User: What surface does this minibinder cover on its target, the S-formylglutathione hydrolase FrmB from Bacillota?

Target: MALNHITFYSKLMEMEMGIDVIIPENKWGYSLAERPKDYKYPVLWLLCGGGFDYTDWQRYTAIELYAAQAGIAVVMPSAYYSGYMDTIHGDYKYFSVITDEISKLAVKLFPLSEKREDNFVAGFSMGGYGAFKWAMHNPEKFRCCGVFSGPIGIVPHEPVHYKENEIGLREDENEPCPEGFKTMIAAFGSAKDRRNTQDDNFYMIEQHLKKHTDLPEFYISTGQEDAIAFDNYNQAEWMHRAGLEFIDIRDHGRHNWEYCDKKVKEFLEWIPLKNVFKMEEA

Starting binder: MRTAAEMEERMNRLLEKKRERPSLFVAFQLADLDEEIFGSGDEALGAKFLRNLAAVQDEARRRRAQ

Model: It covers a hydrophobic patch around the target's Pro151, Phe181, Ile228 and Phe230, along with neighboring loops that carry Arg254 and His255. The second of the binder's three helices supplies much of the contact. Structures and binding effects alike are computed here, not measured. The binder has 66 residues, so every higher number below belongs to the target.

User: What does Ala31Val do?

Model: Ala31, in helix 2, rests against the target's His255. The substitution is predicted to be advantageous and is carried forward. Valine keeps that contact and may fill the space more fully, while binder Leu24 gains contact with Ile167.

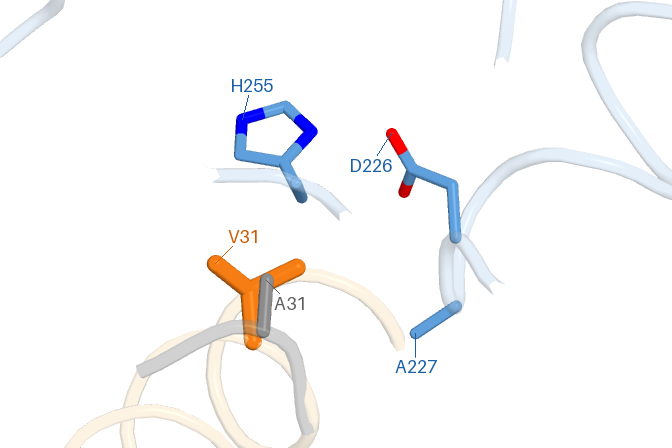
Ala31Val near target Asp226, Ala227 and His255, with the old side chain gray, the new one orange and target residues blue. The close-ups each come from a single predicted structure, whose polar contacts are dashed; some don't hold up in repeat predictions, and the text doesn't count them.

User: How about Phe28Tyr with Arg61Glu?

Model: Phe28 sits among Pro151, Phe181 and Ile228, and Arg61 lies against Phe230. The pair is predicted to be tolerated, without a clear gain, so it is not kept. Tyr28 adds Leu169 and His255, while Glu61 only grazes Phe230. Gains and losses may cancel.

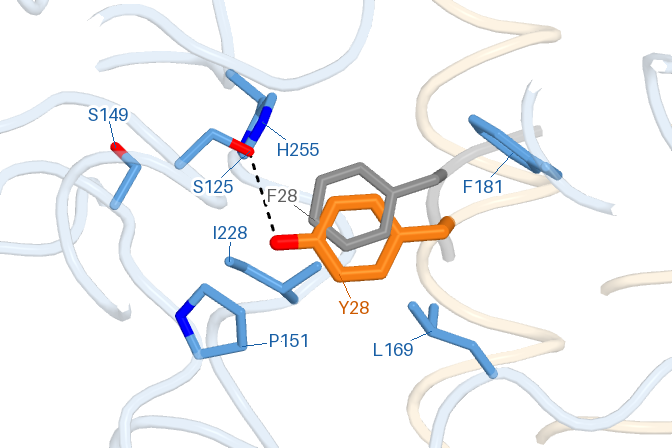
Phe28Tyr among target Pro151, Leu169, Phe181, Ile228 and His255.

User: And Asp34Glu with Gln57Arg?

Model: Asp34 forms a salt bridge with Arg254. Gln57, in helix 3, touches Phe230 and hydrogen-bonds to its backbone. Predicted affinity decreases sharply relative to the best design so far. Glu34 retains the bridge, but Arg57 leaves Phe230 for the backbone of Gln224. That switch could be costly, though neither substitution is tested alone.

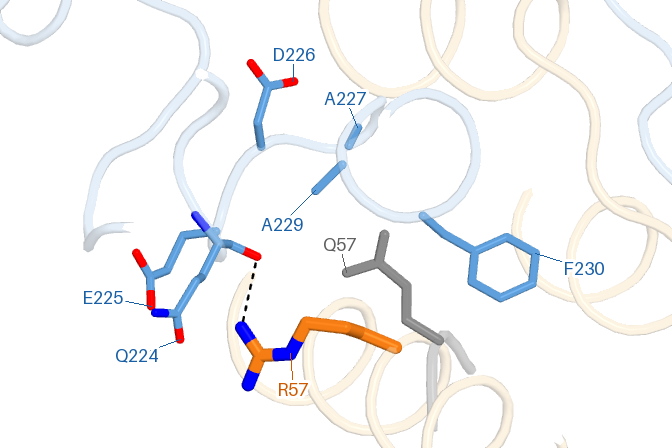
Gln57Arg near target Gln224 and Phe230.

User: What happens with Phe25Lys?

Model: Phe25, in helix 2, nestles against Pro178, Phe181, Met184 and Ile185. This candidate is predicted to bind far more weakly. It cannot be placed reliably on the target, plausibly because a charged side chain suits that greasy patch poorly.

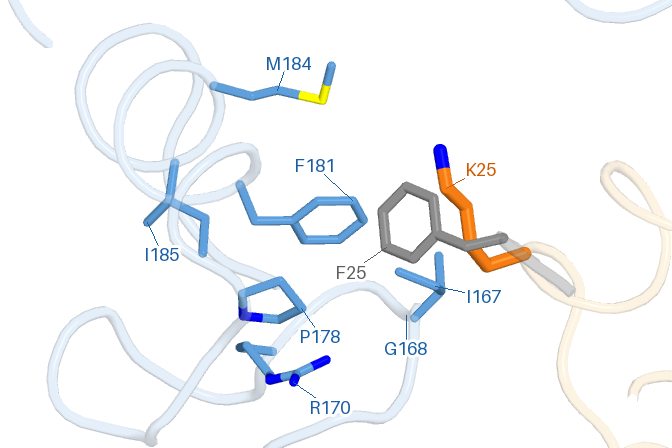
Phe25Lys with target Pro178, Phe181, Met184 and Ile185.

User: What about Glu35His?

Model: Glu35, in helix 2, has no lasting partner on the target. The calculation favors histidine, which joins Val31 in the best design so far. His35 hydrogen-bonds to the backbone of His255, probably adding an anchor at that loop.

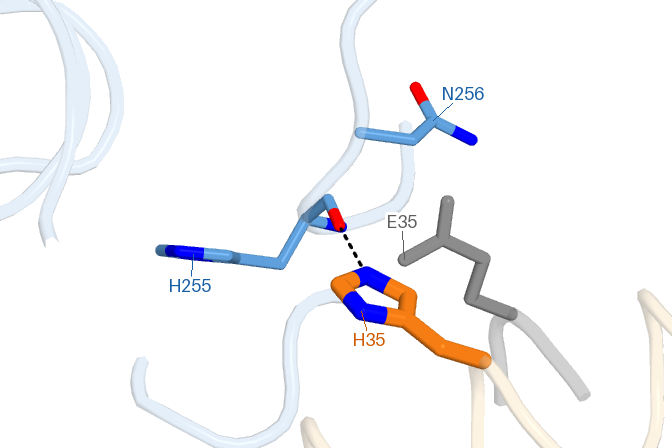
Glu35His beside target His255 and Asn256.

User: How do Phe28Lys and Ala60Ile fare together?

Model: Phe28 now touches Pro151, Phe181, Ile228 and His255, while Ala60 meets Phe230. The combination is predicted to be very damaging. Ile60 still reaches Phe230, but Lys28 makes no stable contact. Losing the ring from its hydrophobic pocket is the likelier cause, although isoleucine may contribute.

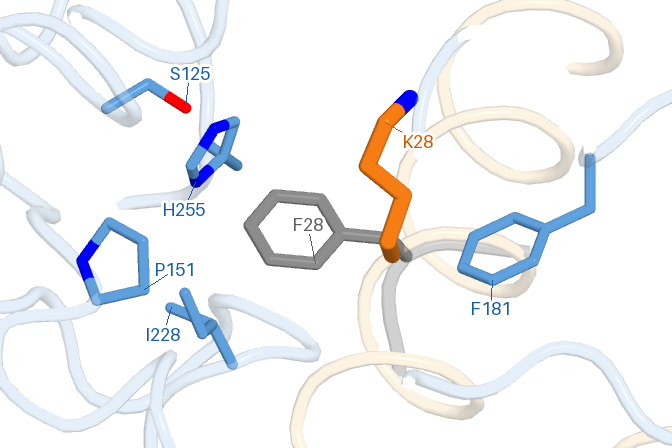
Phe28Lys among target Pro151, Phe181, Ile228 and His255.

User: What is the prediction for Ala27Leu?

Model: Ala27, in helix 2, faces Ile228. Predicted affinity decreases greatly. Leucine reaches Ile167 as well, but the binder shifts and its Leu24 loses Pro151 and Asp231. A small side chain seems necessary for the helix to seat closely.

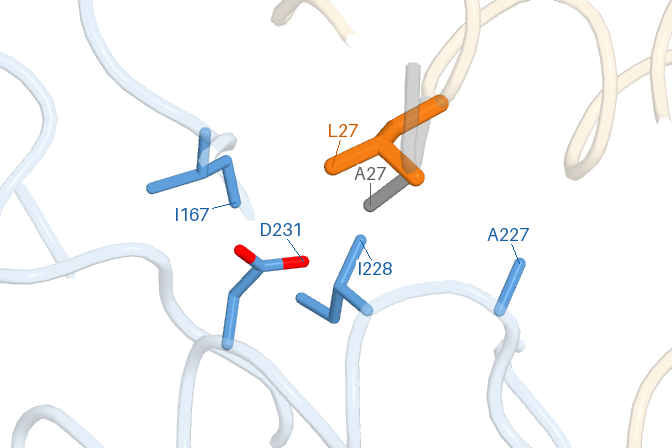
Ala27Leu near target Ile167, Ile228 and Asp231.

User: And for Leu53Arg?

Model: Leu53, in helix 3, leans on Ala227. The candidate is predicted to bind more weakly. Arginine keeps that contact and hydrogen-bonds to the backbone of Glu225, yet binder Gln57 loses its bond to Phe230, and Leu50 and Arg61 lose packing. The new bond apparently does not repay the disturbance along this helix.

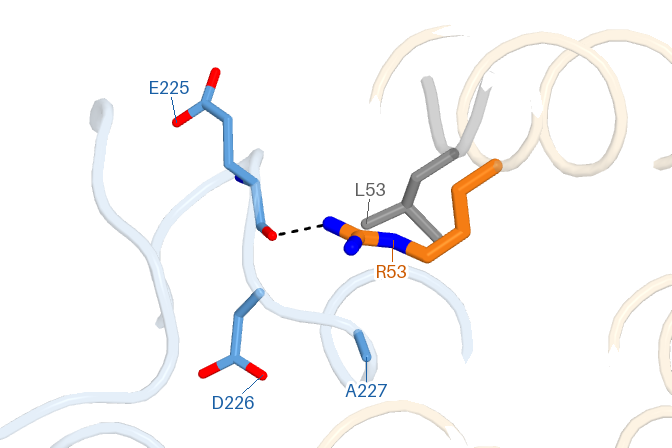
Leu53Arg beside target Glu225, Asp226 and Ala227.

User: What does Arg10Gln do in helix 1?

Model: In the best design so far, Arg10 forms a salt bridge with Glu175. The substitution is disfavored by the calculation. Neutral glutamine finds no consistent partner, suggesting that the charge pairing is useful.

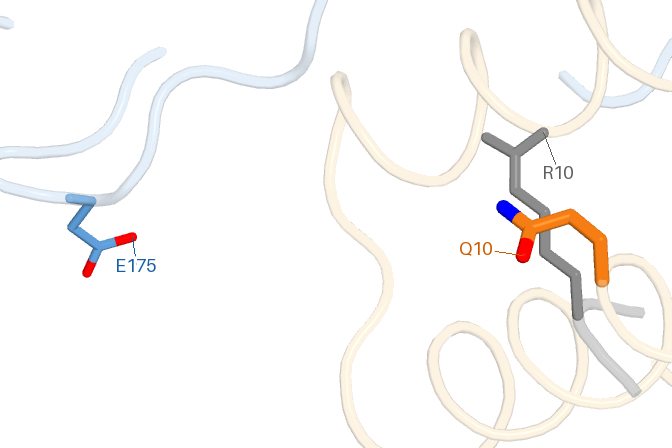
Arg10Gln with target Glu175.

User: How about Phe25Tyr with Arg61Ala?

Model: Phe25 at this stage contacts Gly168, Leu169 and Phe181, and Arg61 contacts Phe230. Predicted affinity increases, and both substitutions are carried forward. Tyr25 lies against Leu169, Cys177, Pro178 and Phe181, while Ala61 still touches Phe230. Binder Phe28 and Gln29 also reach Pro178, and Gln29 hydrogen-bonds to the backbone of Pro176. A closer fit to this target loop may explain the gain, but neither substitution can be credited alone.

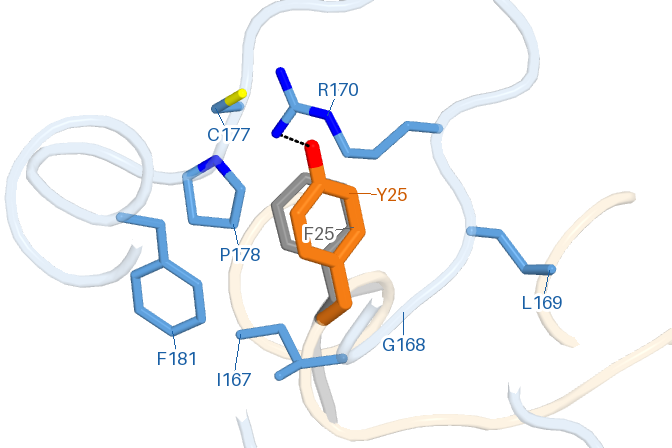
Phe25Tyr among target Leu169, Cys177, Pro178 and Phe181.

User: What if Asp34Glu is paired with Ala60Phe?

Model: Asp34 pairs with Arg254, and Ala60 sits against Phe230. The calculation strongly disfavors this candidate. Both contacts survive, but binder Arg10, Arg13 and Leu14 lose Glu175. The larger side chains may displace the binder, though the local contacts do not show which is responsible.

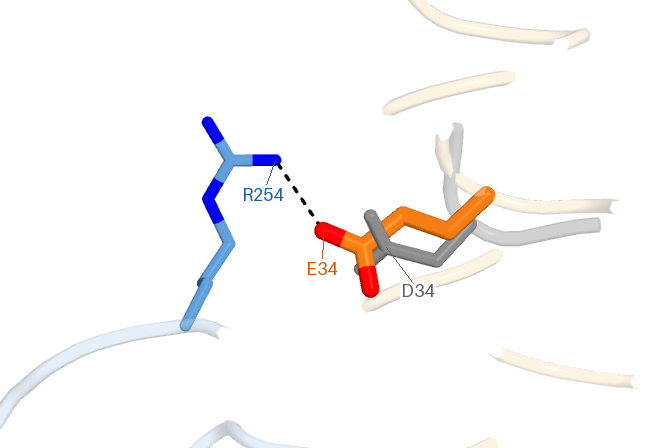
Asp34Glu beside target Arg254.

User: And Phe38Tyr?

Model: Phe38, in helix 2, lies along Arg254. Tyrosine is predicted to be damaging. It keeps that contact, while binder Phe28 and Gln29 lose their hold on the loop around Pro178. How an added hydroxyl would cause this is unclear.

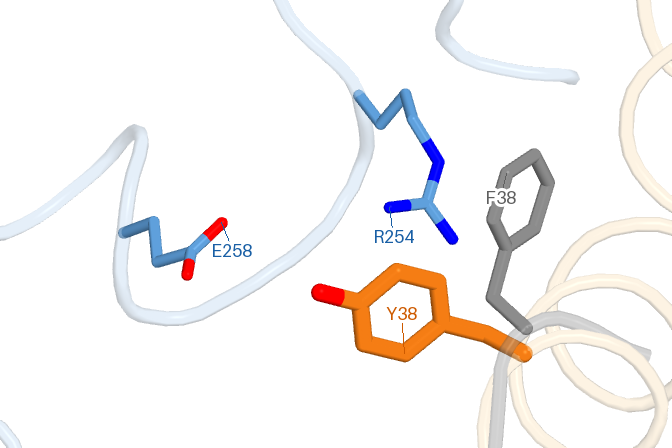
Phe38Tyr near target Arg254 and Glu258.

User: What comes of Tyr25Phe with Asp32Pro?

Model: Tyr25 touches Leu169, Cys177, Pro178 and Phe181. Asp32 hydrogen-bonds to the backbone of Glu179, despite their like charges. This candidate is predicted to bind much more weakly. The binder shifts, Phe25 meets Glu166, Ile167 and Pro178, and Pro32 has no lasting contact. Proline probably distorts helix 2, though its effect cannot be separated from that of losing the hydroxyl.

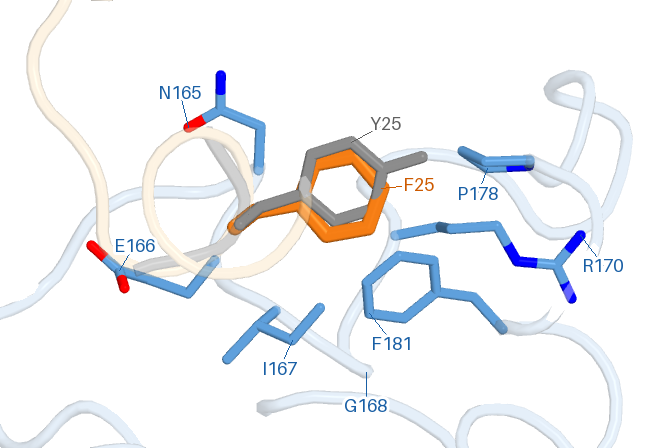
Tyr25Phe with target Glu166, Ile167, Pro178 and Phe181.

User: What about Tyr25Arg alone?

Model: It replaces the same ring lying between Leu169, Cys177, Pro178 and Phe181. Predicted affinity decreases steeply. Arginine retains only Pro178, and helix 1 loses Glu175. As with lysine, a flexible, charged chain seems a poor stand-in for an aromatic ring.

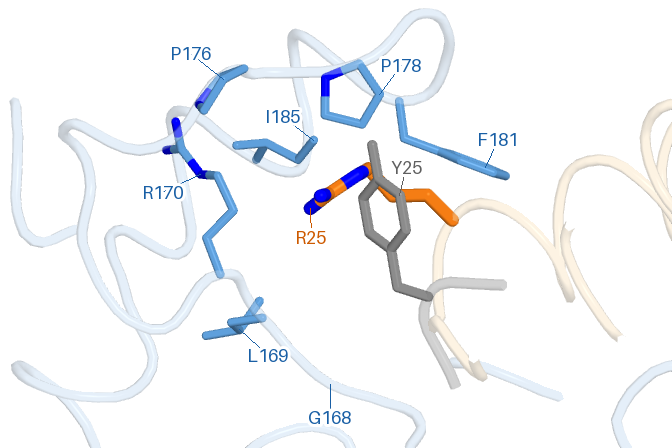
Tyr25Arg near target Leu169, Pro178 and Phe181.

User: How does Leu14Ile fare?

Model: Leu14, in helix 1, rests on Glu175. The substitution is predicted to be highly damaging. Isoleucine loses that contact, the salt bridges from binder Arg10 and Arg13 disappear, and Lys18 loses its hydrogen bond to the backbone of Ala227. Branching closer to the main chain may alter how the helix sits.

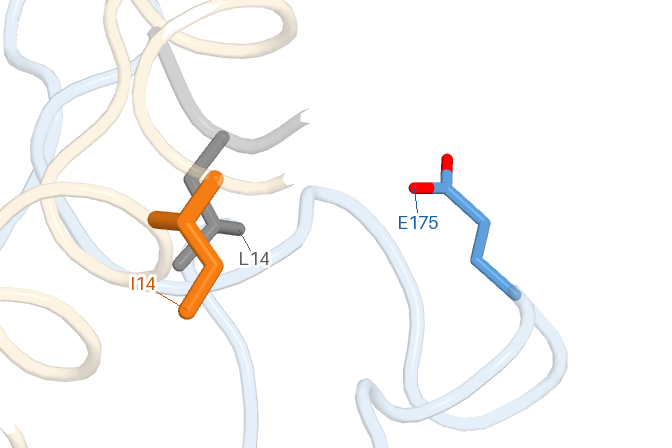
Leu14Ile beside target Glu175.

User: And Gln57Trp?

Model: Gln57 holds Phe230 through both packing and a bond to its backbone. Tryptophan is heavily disfavored by the calculation, and no dependable binding arrangement emerges. Its bulky ring probably cannot reproduce glutamine's fit and hydrogen bond.

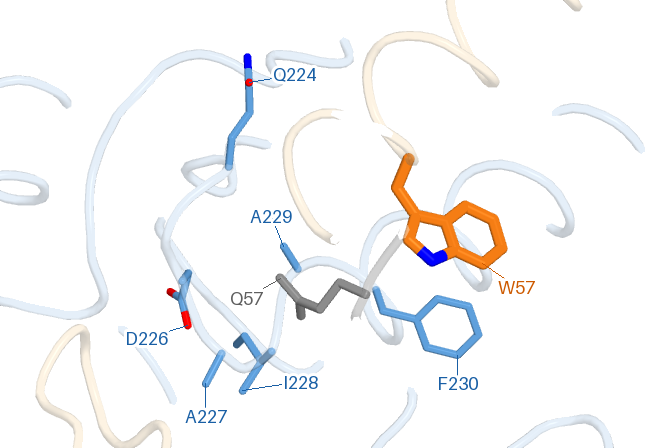
Gln57Trp, laid onto the earlier design's pose, near target Gln224, Ala227 and Phe230.

User: What does Tyr25Leu do?

Model: Tyr25 again starts against Leu169, Cys177, Pro178 and Phe181. The leucine candidate is predicted to bind more weakly, though the drop is smaller than with arginine. It keeps Leu169 and Phe181 but misses Cys177 and Pro178. Hydrophobicity seems to supply only part of what the ring offers.

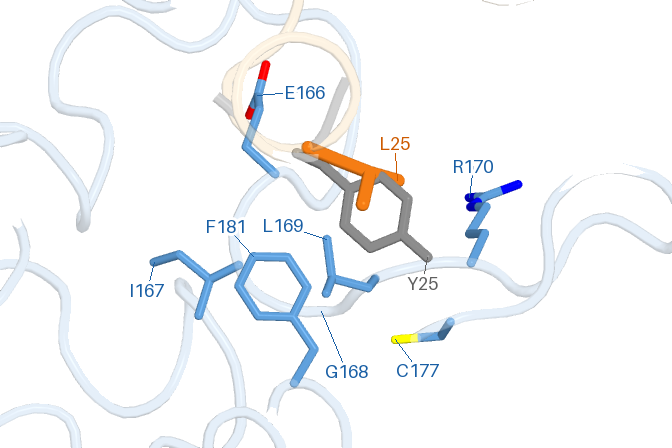
Tyr25Leu with target Leu169, Cys177 and Phe181.

User: Which design ranks best overall?

Model: The one combining Ala31Val, Glu35His, Phe25Tyr and Arg61Ala. It is predicted to bind far more tightly than the start, with a confidently modelled interface.

Final binder: MRTAAEMEERMNRLLEKKRERPSLYVAFQLVDLDHEIFGSGDEALGAKFLRNLAAVQDEAARRRAQ

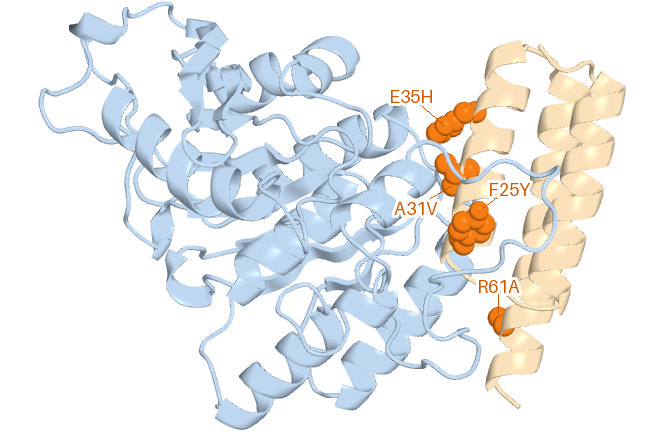
The final complex, with the target pale blue, the binder pale orange and side chains that differ from the start as orange spheres.

User: What does this target want from a binder?

Model: The predictions favor a hydrophobic face on helix 2, with aromatic rings at 25 and 28 against the target's Pro178 and Phe181, Leu24 beside Pro151, a small alanine at 27 and valine at 31. Polar contacts surround it: Asp34 pairs with Arg254, while Gln29, His35 and Gln57 bond to the target's backbone. On helix 1, they favor Arg10 and Leu14 beside Glu175. On helix 3, leucine suits position 53, and alanines at 60 and 61 suffice against Phe230.

They disfavor positive charge at 25, extra bulk at 27, tryptophan at 57 and arginine at 53. Lysine at 28, proline at 32, glutamate at 34, arginine at 57 and large residues at 60 are also suspect, though seen only in paired substitutions. Even conservative swaps such as Leu14Ile and Phe38Tyr lower predicted affinity, so each side chain is best judged by its effect on the whole interface.